The target, a bacterial HicB family antitoxin from a type II toxin-antitoxin system: MTTKSRPKSLRLTAEVWKEGSMYTAYCRELDLASCGRTIEEAWNNLREVFQIFLKETSQKGTLKELLAEAGLMDQGDRIGRPEHFIGHLELPLPS

The starting 90-residue minibinder: SSEEIEELRKALIYLQAKFGLSSRFGLSDEDVEEFLEEIKEALSEEEFKEFMDEYEEFINKYGVSSPFLKILVGIKLLLEIIREKEEEEQ

A model of the two together, with the target as the first chain:
Amino acid sequence: MTTKSRPKSLRLTAEVWKEGSMYTAYCRELDLASCGRTIEEAWNNLREVFQIFLKETSQKGTLKELLAEAGLMDQGDRIGRPEHFIGHLELPLPS
Amino acid sequence: SSEEIEELRKALIYLQAKFGLSSRFGLSDEDVEEFLEEIKEALSEEEFKEFMDEYEEFINKYGVSSPFLKILVGIKLLLEIIREKEEEEQ
């Protein structure tokens, strides 16, 4: 249990897929991406890109505006897409 | 230097925004060339030569053909340069 108030957090979606011989990691909310030779490398590279994005846009004073333009809203303890549900649809291919 | 590292961070975020990866199927070879010219402007001549050597080697070794993935490889390599410089500053 922490003795400090919880900071607000930012919730984003990250997708990783194989594209050729590389893995692509992508955050659609902010249009940020990276790649790697493994899923873990691609994921960690994306996290680092995101950390740089937060630092640079906060220093420029543009972070809040950019998050709002991406549809990321204050949801209480976090900033994120309101009512955001993720799933997979499986559909038969036509004959 | 710290100032040099910050400029590279700005360049990385600028390039991510300029070459809108959400439109990956609309990216062209011309976009890749423009992207590489922006990298060239962000690095010293020696750094860009090293970048291009690694970039071309990576592209060839892993059979990277789409403009989208070519740009991602370039972004990955720029991130690695930033990471290395950050480690040197410690």
């Amino acid at each position: 249990m922490t003795t400090k108030s919880r900071p607000k957090s930012l919730r984003l979606t990250a997708e990783v897929w194989k594209e050729g011989s590389m893995y692509t990691a992508y955050c659609r909310e902010l249009d940020l991406a990276s790649c790697g030779r493994t899923i873990e490398e691609a994921w960690n590279n994306l996290r680092e890109v995101f950390q740089i994005f937060l630092k640079e846009t906060s220093q420029k004073g543009t972070l809040k505006e950019l998050l709002a333009e991406a549809g990321l809203m204050d949801q209480g303890d976090r900033i994120g897409r309101p009512e955001h549900f993720i799933g997979h649809l499986e559909l038969p291919l036509p004959s | 230097s710290s100032e040099e590292i910050e400029e590279l961070r700005k360049a990385l975020i600028y390039l991510q925004a300029k070459f809108g990866l959400s439109s990956r199927f609309g990216l062209s070879d011309e976009d890749v060339e423009e992207f590489l010219e922006e990298i060239k402007e962000a690095l010293s001549e020696e750094e860009f030569k090293e970048f291009m050597d690694e970039y071309e080697e990576f592209i060839n070794k892993y059979g990277v053909s789409s403009p989208f993935l070519k740009i991602l490889v370039g972004i990955k390599l720029l991130l690695e340069i930033i990471r290395e410089k950050e480690e040197e500053e410690q």

The site combined a strand surface, including target Met22, Thr24 and Ala33 to Cys35, with a helical stretch from Glu41 to Lys60. Binder helix 1 lay against that stretch, helix 4 reached both surfaces, helix 3 sat by Met22 and Arg37, and a loop met Asp31. All structures and binding outcomes here were computed, not measured.

The first step combined L72K and K76Y in binder helix 4. Leu72 had packed on target Thr24, Ala33 and Cys35, while Lys76 touched Cys35 and formed a salt bridge with Glu41. The pair was expected to lower affinity. No reliable bound arrangement emerged, so burying a charge and removing a salt bridge were only plausible causes.

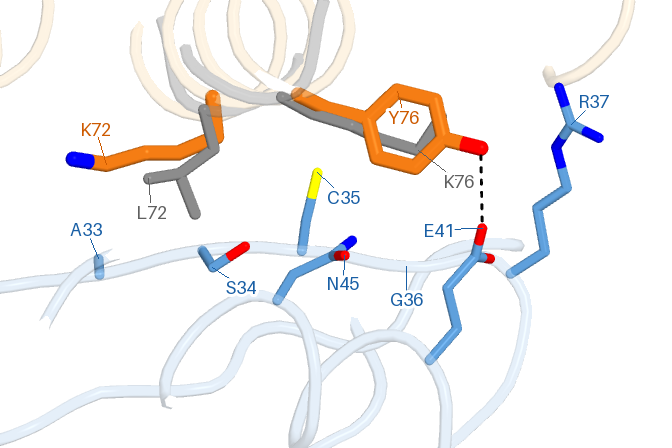
K76Y and L72K near target Ala33 to Arg37 and Glu41, with old side chains gray, new ones orange and target residues blue. Dashes in these pictures mark polar contacts in a single prediction; the text goes by what most predictions agree on, which may be fewer bonds.

Next came L69K and R83K, also in helix 4. Leu69 had rested on target Glu19 and Met22, and Arg83 had hydrogen-bonded to Asn45 and paired with Glu48. This binder was a weaker predicted hit than the starting design. Lys69 kept the same neighbors without gaining a salt bridge, and Lys83 held Glu48 but lost Asn45. Either could have been responsible.

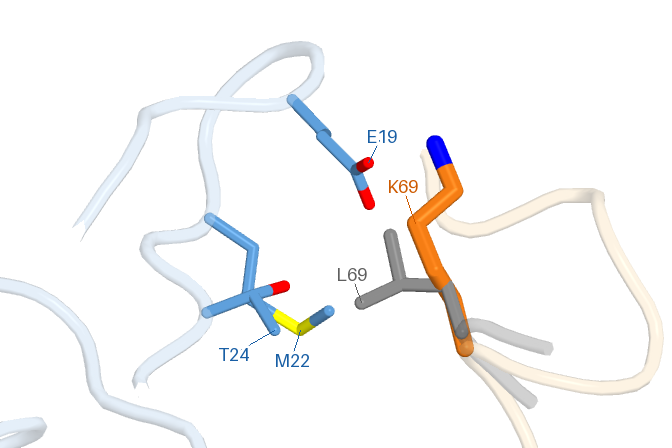
L69K beside target Glu19, Met22 and Thr24.

S22A changed a binder loop residue whose backbone hydrogen-bonded to target Asp31. The prediction made it a neutral mutation, and it was not kept. Alanine made the same bond, which needs no particular side chain.

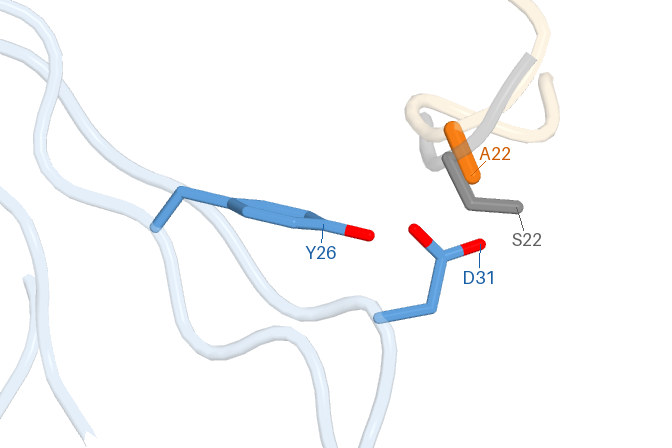
S22A beside target Tyr26 and Asp31.

L79F and E80Q followed in helix 4, where Leu79 had packed on target Asn45 and Glu48, and Glu80 sat near the like-charged Glu41. Swapped in together, they severely impaired modelled binding. The complex could not be placed with confidence. The bulkier ring may not have fitted against the target helix, but neither mutation was tested alone.

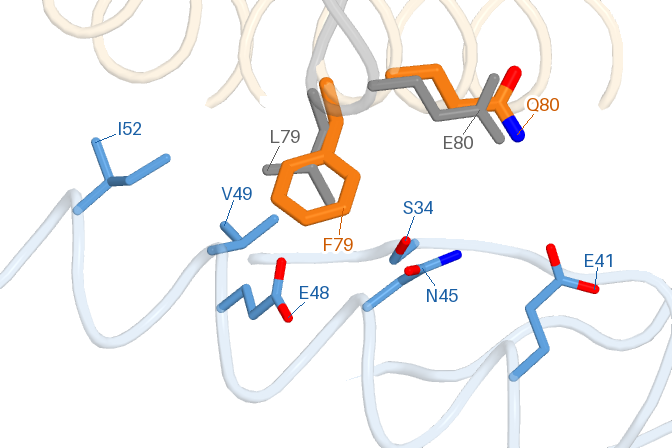
L79F and E80Q near target Glu41, Asn45 and Glu48.

The next step paired K10E in helix 1 with R83L. Lys10 had only grazed target Glu56, while Arg83 bonded to Asn45 and Glu48. These mutations were expected to raise affinity, and both were carried forward. Glu10 formed a salt bridge with target Lys60, though it lay near Glu56, and Leu83 simply packed on Glu48. The new charge pair was a plausible source of the gain, but this step could not separate the two.

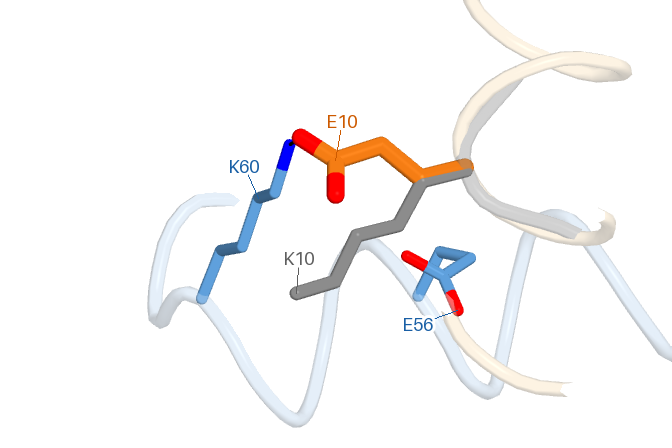
K10E with target Glu56 and Lys60.

L21H and L72R were then tried together. In the binder loop, Leu21 had packed on target Ala33 and made a backbone hydrogen bond to Asp31, while Leu72 lay on the strands. The result was a far weaker predicted hit than the best design so far. His21 shifted to Trp17 and Tyr26, and Arg72 retained only Cys35. A long, charged side chain probably suited that strand patch poorly, though histidine may have contributed.

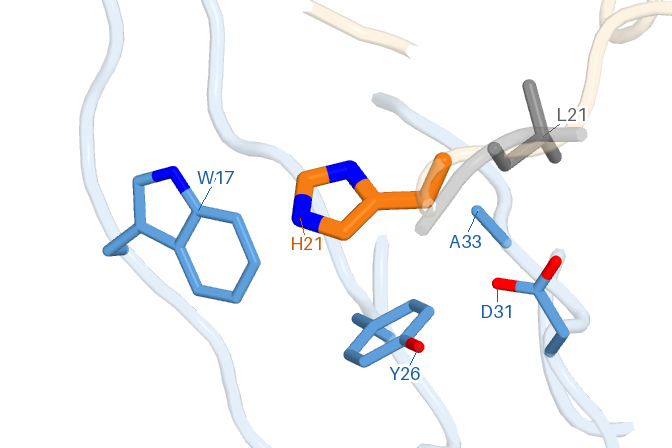
L21H among target Trp17, Tyr26, Asp31 and Ala33.

L21A alone shortened that same loop leucine beside target Ala33 and Asp31. It came out as an upgrade to predicted binding and was kept. Ala21 gave up those contacts and packed on Tyr26, while binder Leu12 gained target Val49 and binder Leu72 gained Ser34. The smaller residue may have let the neighboring helices settle more snugly.

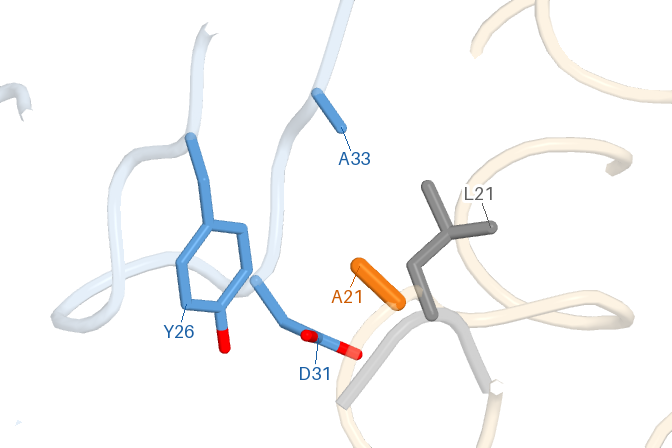
L21A near target Tyr26, Asp31 and Ala33.

G20I came with the reversion L83R. Loop residue Gly20 had hardly reached target Asp31, and Leu83 packed on Glu48. The swap did not appreciably alter modelled binding and was set aside. Arg83 recovered its bonds to Asn45 and Glu48, Ile20 only brushed the target, and binder Ser22 lost its hydrogen bonds to Asp31. Either the effects offset each other or neither mattered much.

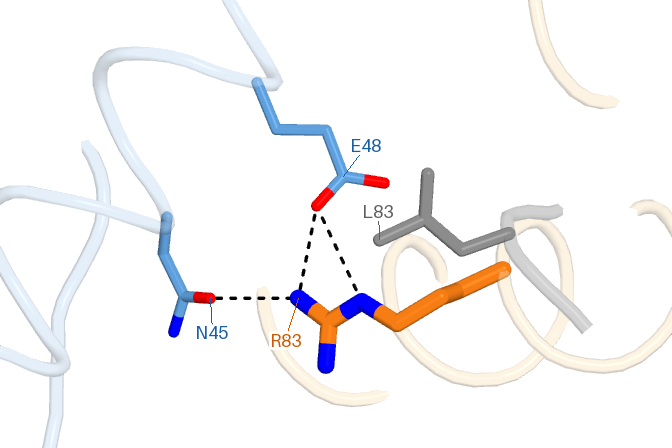
L83R with target Asn45 and Glu48.

R9E and R24L each removed a binder arginine. Arg9 in helix 1 had packed on target Ile52, Lys55 and Glu56, and Arg24 in the loop lay on Trp17. The combination was expected to lower affinity. Glu9 turned the charge conflict with Lys55 into a salt bridge but lost Glu56, and Leu24 found no lasting contact. The lost packing may have outweighed the better charge match.

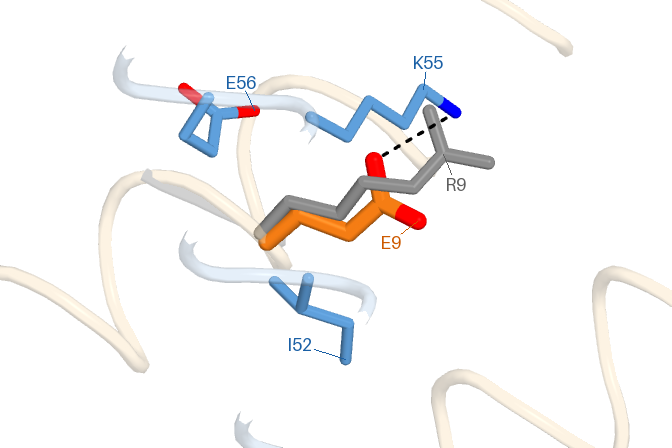
R9E beside target Ile52, Lys55 and Glu56.

G20I was then tested alone, replacing the glycine at the fringe of target Asp31. This binder was a comparable predicted hit to the best design so far and was not adopted. Ile20 took over Tyr26 from binder Ala21, and binder Ser22 lost its backbone bond to Asp31, apparently an even trade. That suggested L83R had also been roughly neutral, which pointed indirectly to K10E for the earlier gain.

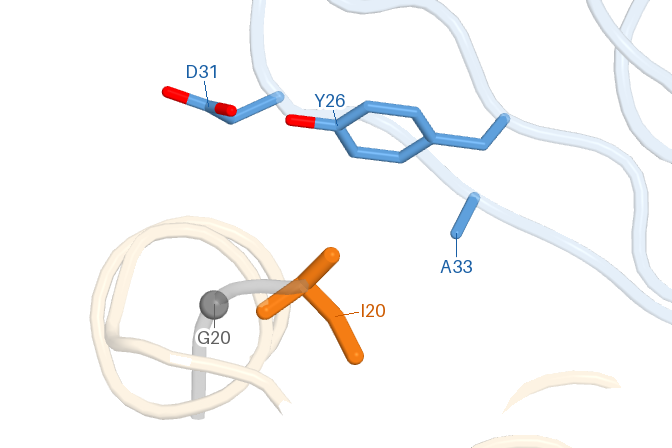
G20I near target Tyr26, Asp31 and Ala33.

L72A trimmed the helix 4 leucine that by now covered target Thr24, Ala33, Ser34 and Cys35. In the model it was a major downgrade to binding. Ala72 reached only Cys35. With no partner mutation, this showed directly that the position mattered, most likely because leucine filled space against the strands that a methyl group left empty.

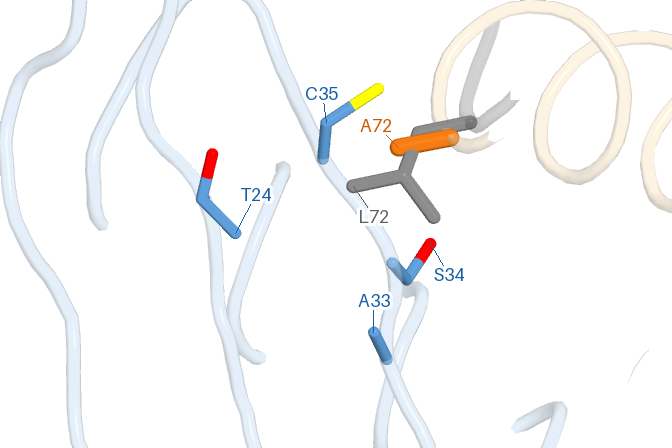
L72A over target Thr24 and Ala33 to Cys35.

K76R kept the positive charge of Lys76, which packed on target Cys35 and paired with Glu41 close to Arg37. Swapped into the best design so far, it sharply impaired predicted binding. Arg76 had the same partners, so its contacts did not explain the drop. Its broader head group may have fitted badly, and helix 1 did lose some packing on target Val49.

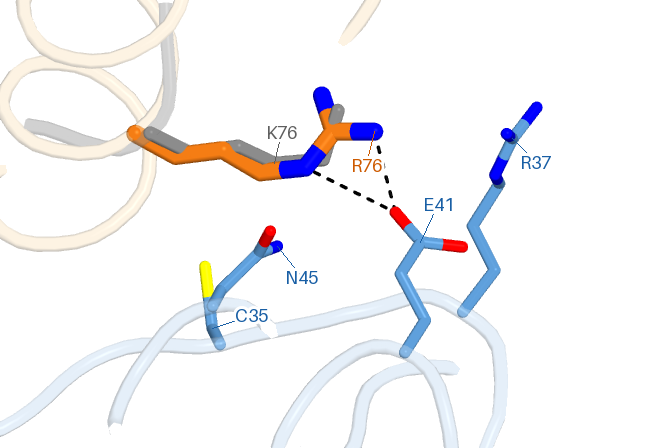
K76R with target Cys35, Arg37, Glu41 and Asn45.

L72Y and K76L again changed the leucine on the target strands and the lysine paired with Glu41. They were expected to lower affinity. Tyr72 touched only Ala33, and Leu76 packed on Cys35 and Asn45 with no salt bridge. Poorer strand coverage, the missing charge pair, or both could have accounted for it.

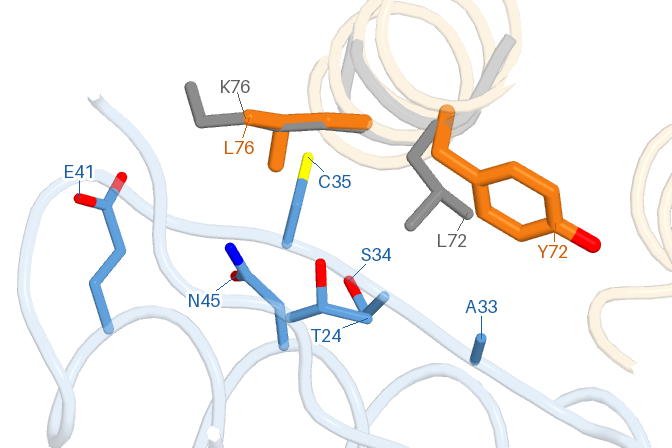
L72Y and K76L near target Thr24, Ala33 to Cys35, Glu41 and Asn45.

I13F was combined with A21K. Ile13 in helix 1 had packed on target Ile52, Phe53 and Glu56, and Ala21 on Tyr26. This gave a much weaker predicted hit than the best design so far. Phe13 traded Ile52 for Thr57, Lys21 moved to Asp31, and the contacts that binder Leu12 and Leu72 had gained with L21A disappeared. Extra bulk at either position may have disturbed the fit.

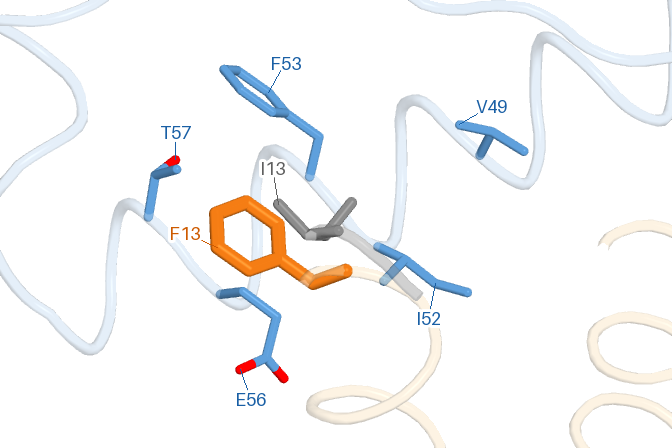
I13F among target Ile52, Phe53, Glu56 and Thr57.

R9K and L72V were both conservative, replacing the arginine on target Ile52, Lys55 and Glu56 and the leucine on the strands. Together they were a large downgrade to predicted binding. Lys9 stopped packing on Lys55 but stayed near its charge, while Val72 kept Ala33 to Cys35 and lost Thr24. Valine may have been too short, as alanine seemed to be, though R9K could have shared the blame.

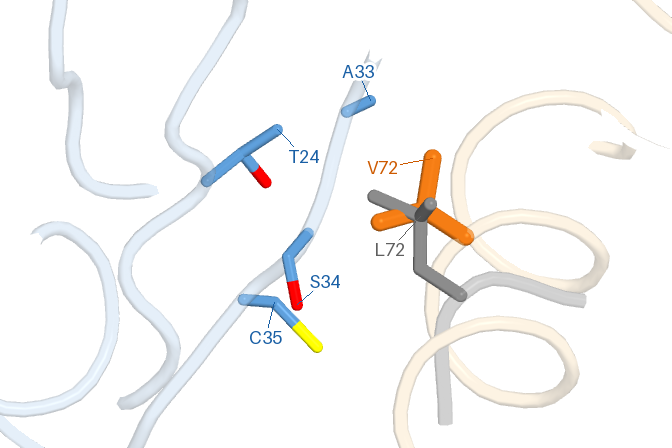
L72V over target Thr24 and Ala33 to Cys35.

F58V removed a helix 3 ring that had packed on target Met22 and Arg37. The change left modelled binding about the same and was not carried forward. Val58 made no persistent target contact, which suggested that the ring's packing had added little.

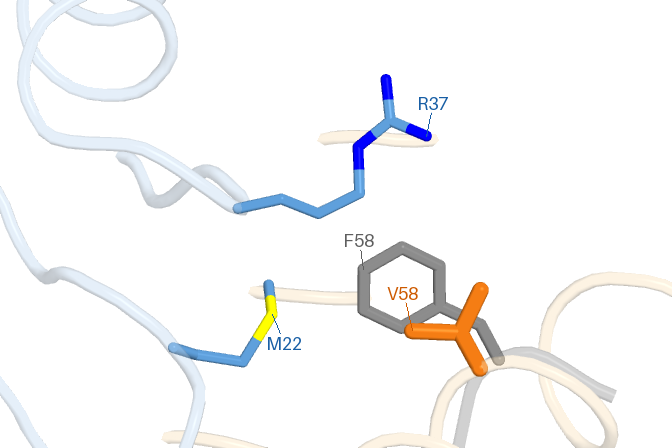
F58V near target Met22 and Arg37.

F58M and Y62E changed helix 3 together. Both old rings had packed on target Met22 and Arg37, and Tyr62 also made a backbone hydrogen bond to Ser21. The pair was expected to raise affinity and was kept. Met58 only skimmed Met22, whereas Glu62 preserved the tyrosine's contacts and added a hydrogen bond to Ser21. Binder Ser66 also gained one to target Glu19. These polar contacts may explain the gain, although Y62E was never isolated.

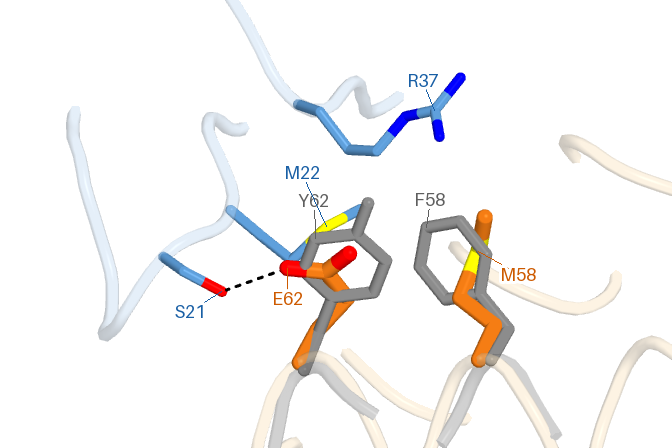
Y62E and F58M with target Ser21, Met22 and Arg37.

The best design overall carried K10E, L21A, F58M, Y62E and R83L. It had a confidently modelled interface and was predicted to bind far better than the start.

Its sequence: SSEEIEELREALIYLQAKFGASSRFGLSDEDVEEFLEEIKEALSEEEFKEFMDEYEEMINKEGVSSPFLKILVGIKLLLEIILEKEEEEQ

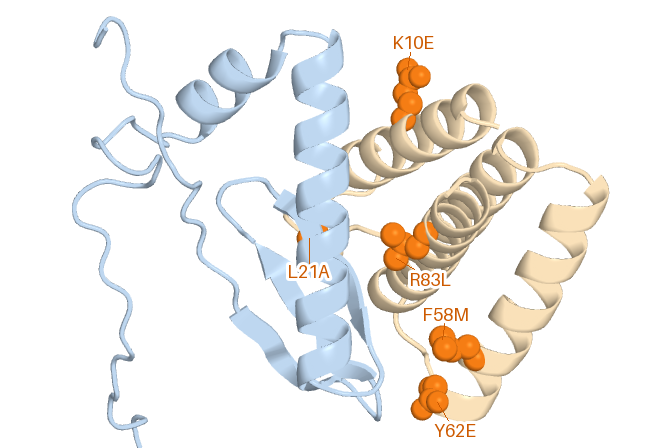
The final complex, with the target pale blue, the binder pale orange and side chains that differ from the start as orange spheres.

For this target, the predictions favored leucine at binder position 72, covering target Thr24 and Ala33 to Cys35, and lysine at 76, paired with Glu41. Shortening the first or changing the second to arginine was very costly, and every design that altered either fared worse. Binder Ile13, Leu69 and Leu79 supplied further hydrophobic packing, and Arg9 and Arg24 lay on the target helix and Trp17 respectively. All looked worth keeping, though each was changed only alongside another mutation.

Around that core, the predictions favored a small residue at binder position 21 beside target Tyr26 and, on evidence from paired mutations, glutamates at 10 and 62 to meet target Lys60 and Ser21. Binder positions 20, 22, 58 and 83 appeared more forgiving. They argued against putting charge or a large ring on the central strand patch, and against giving up packing just to gain a salt bridge.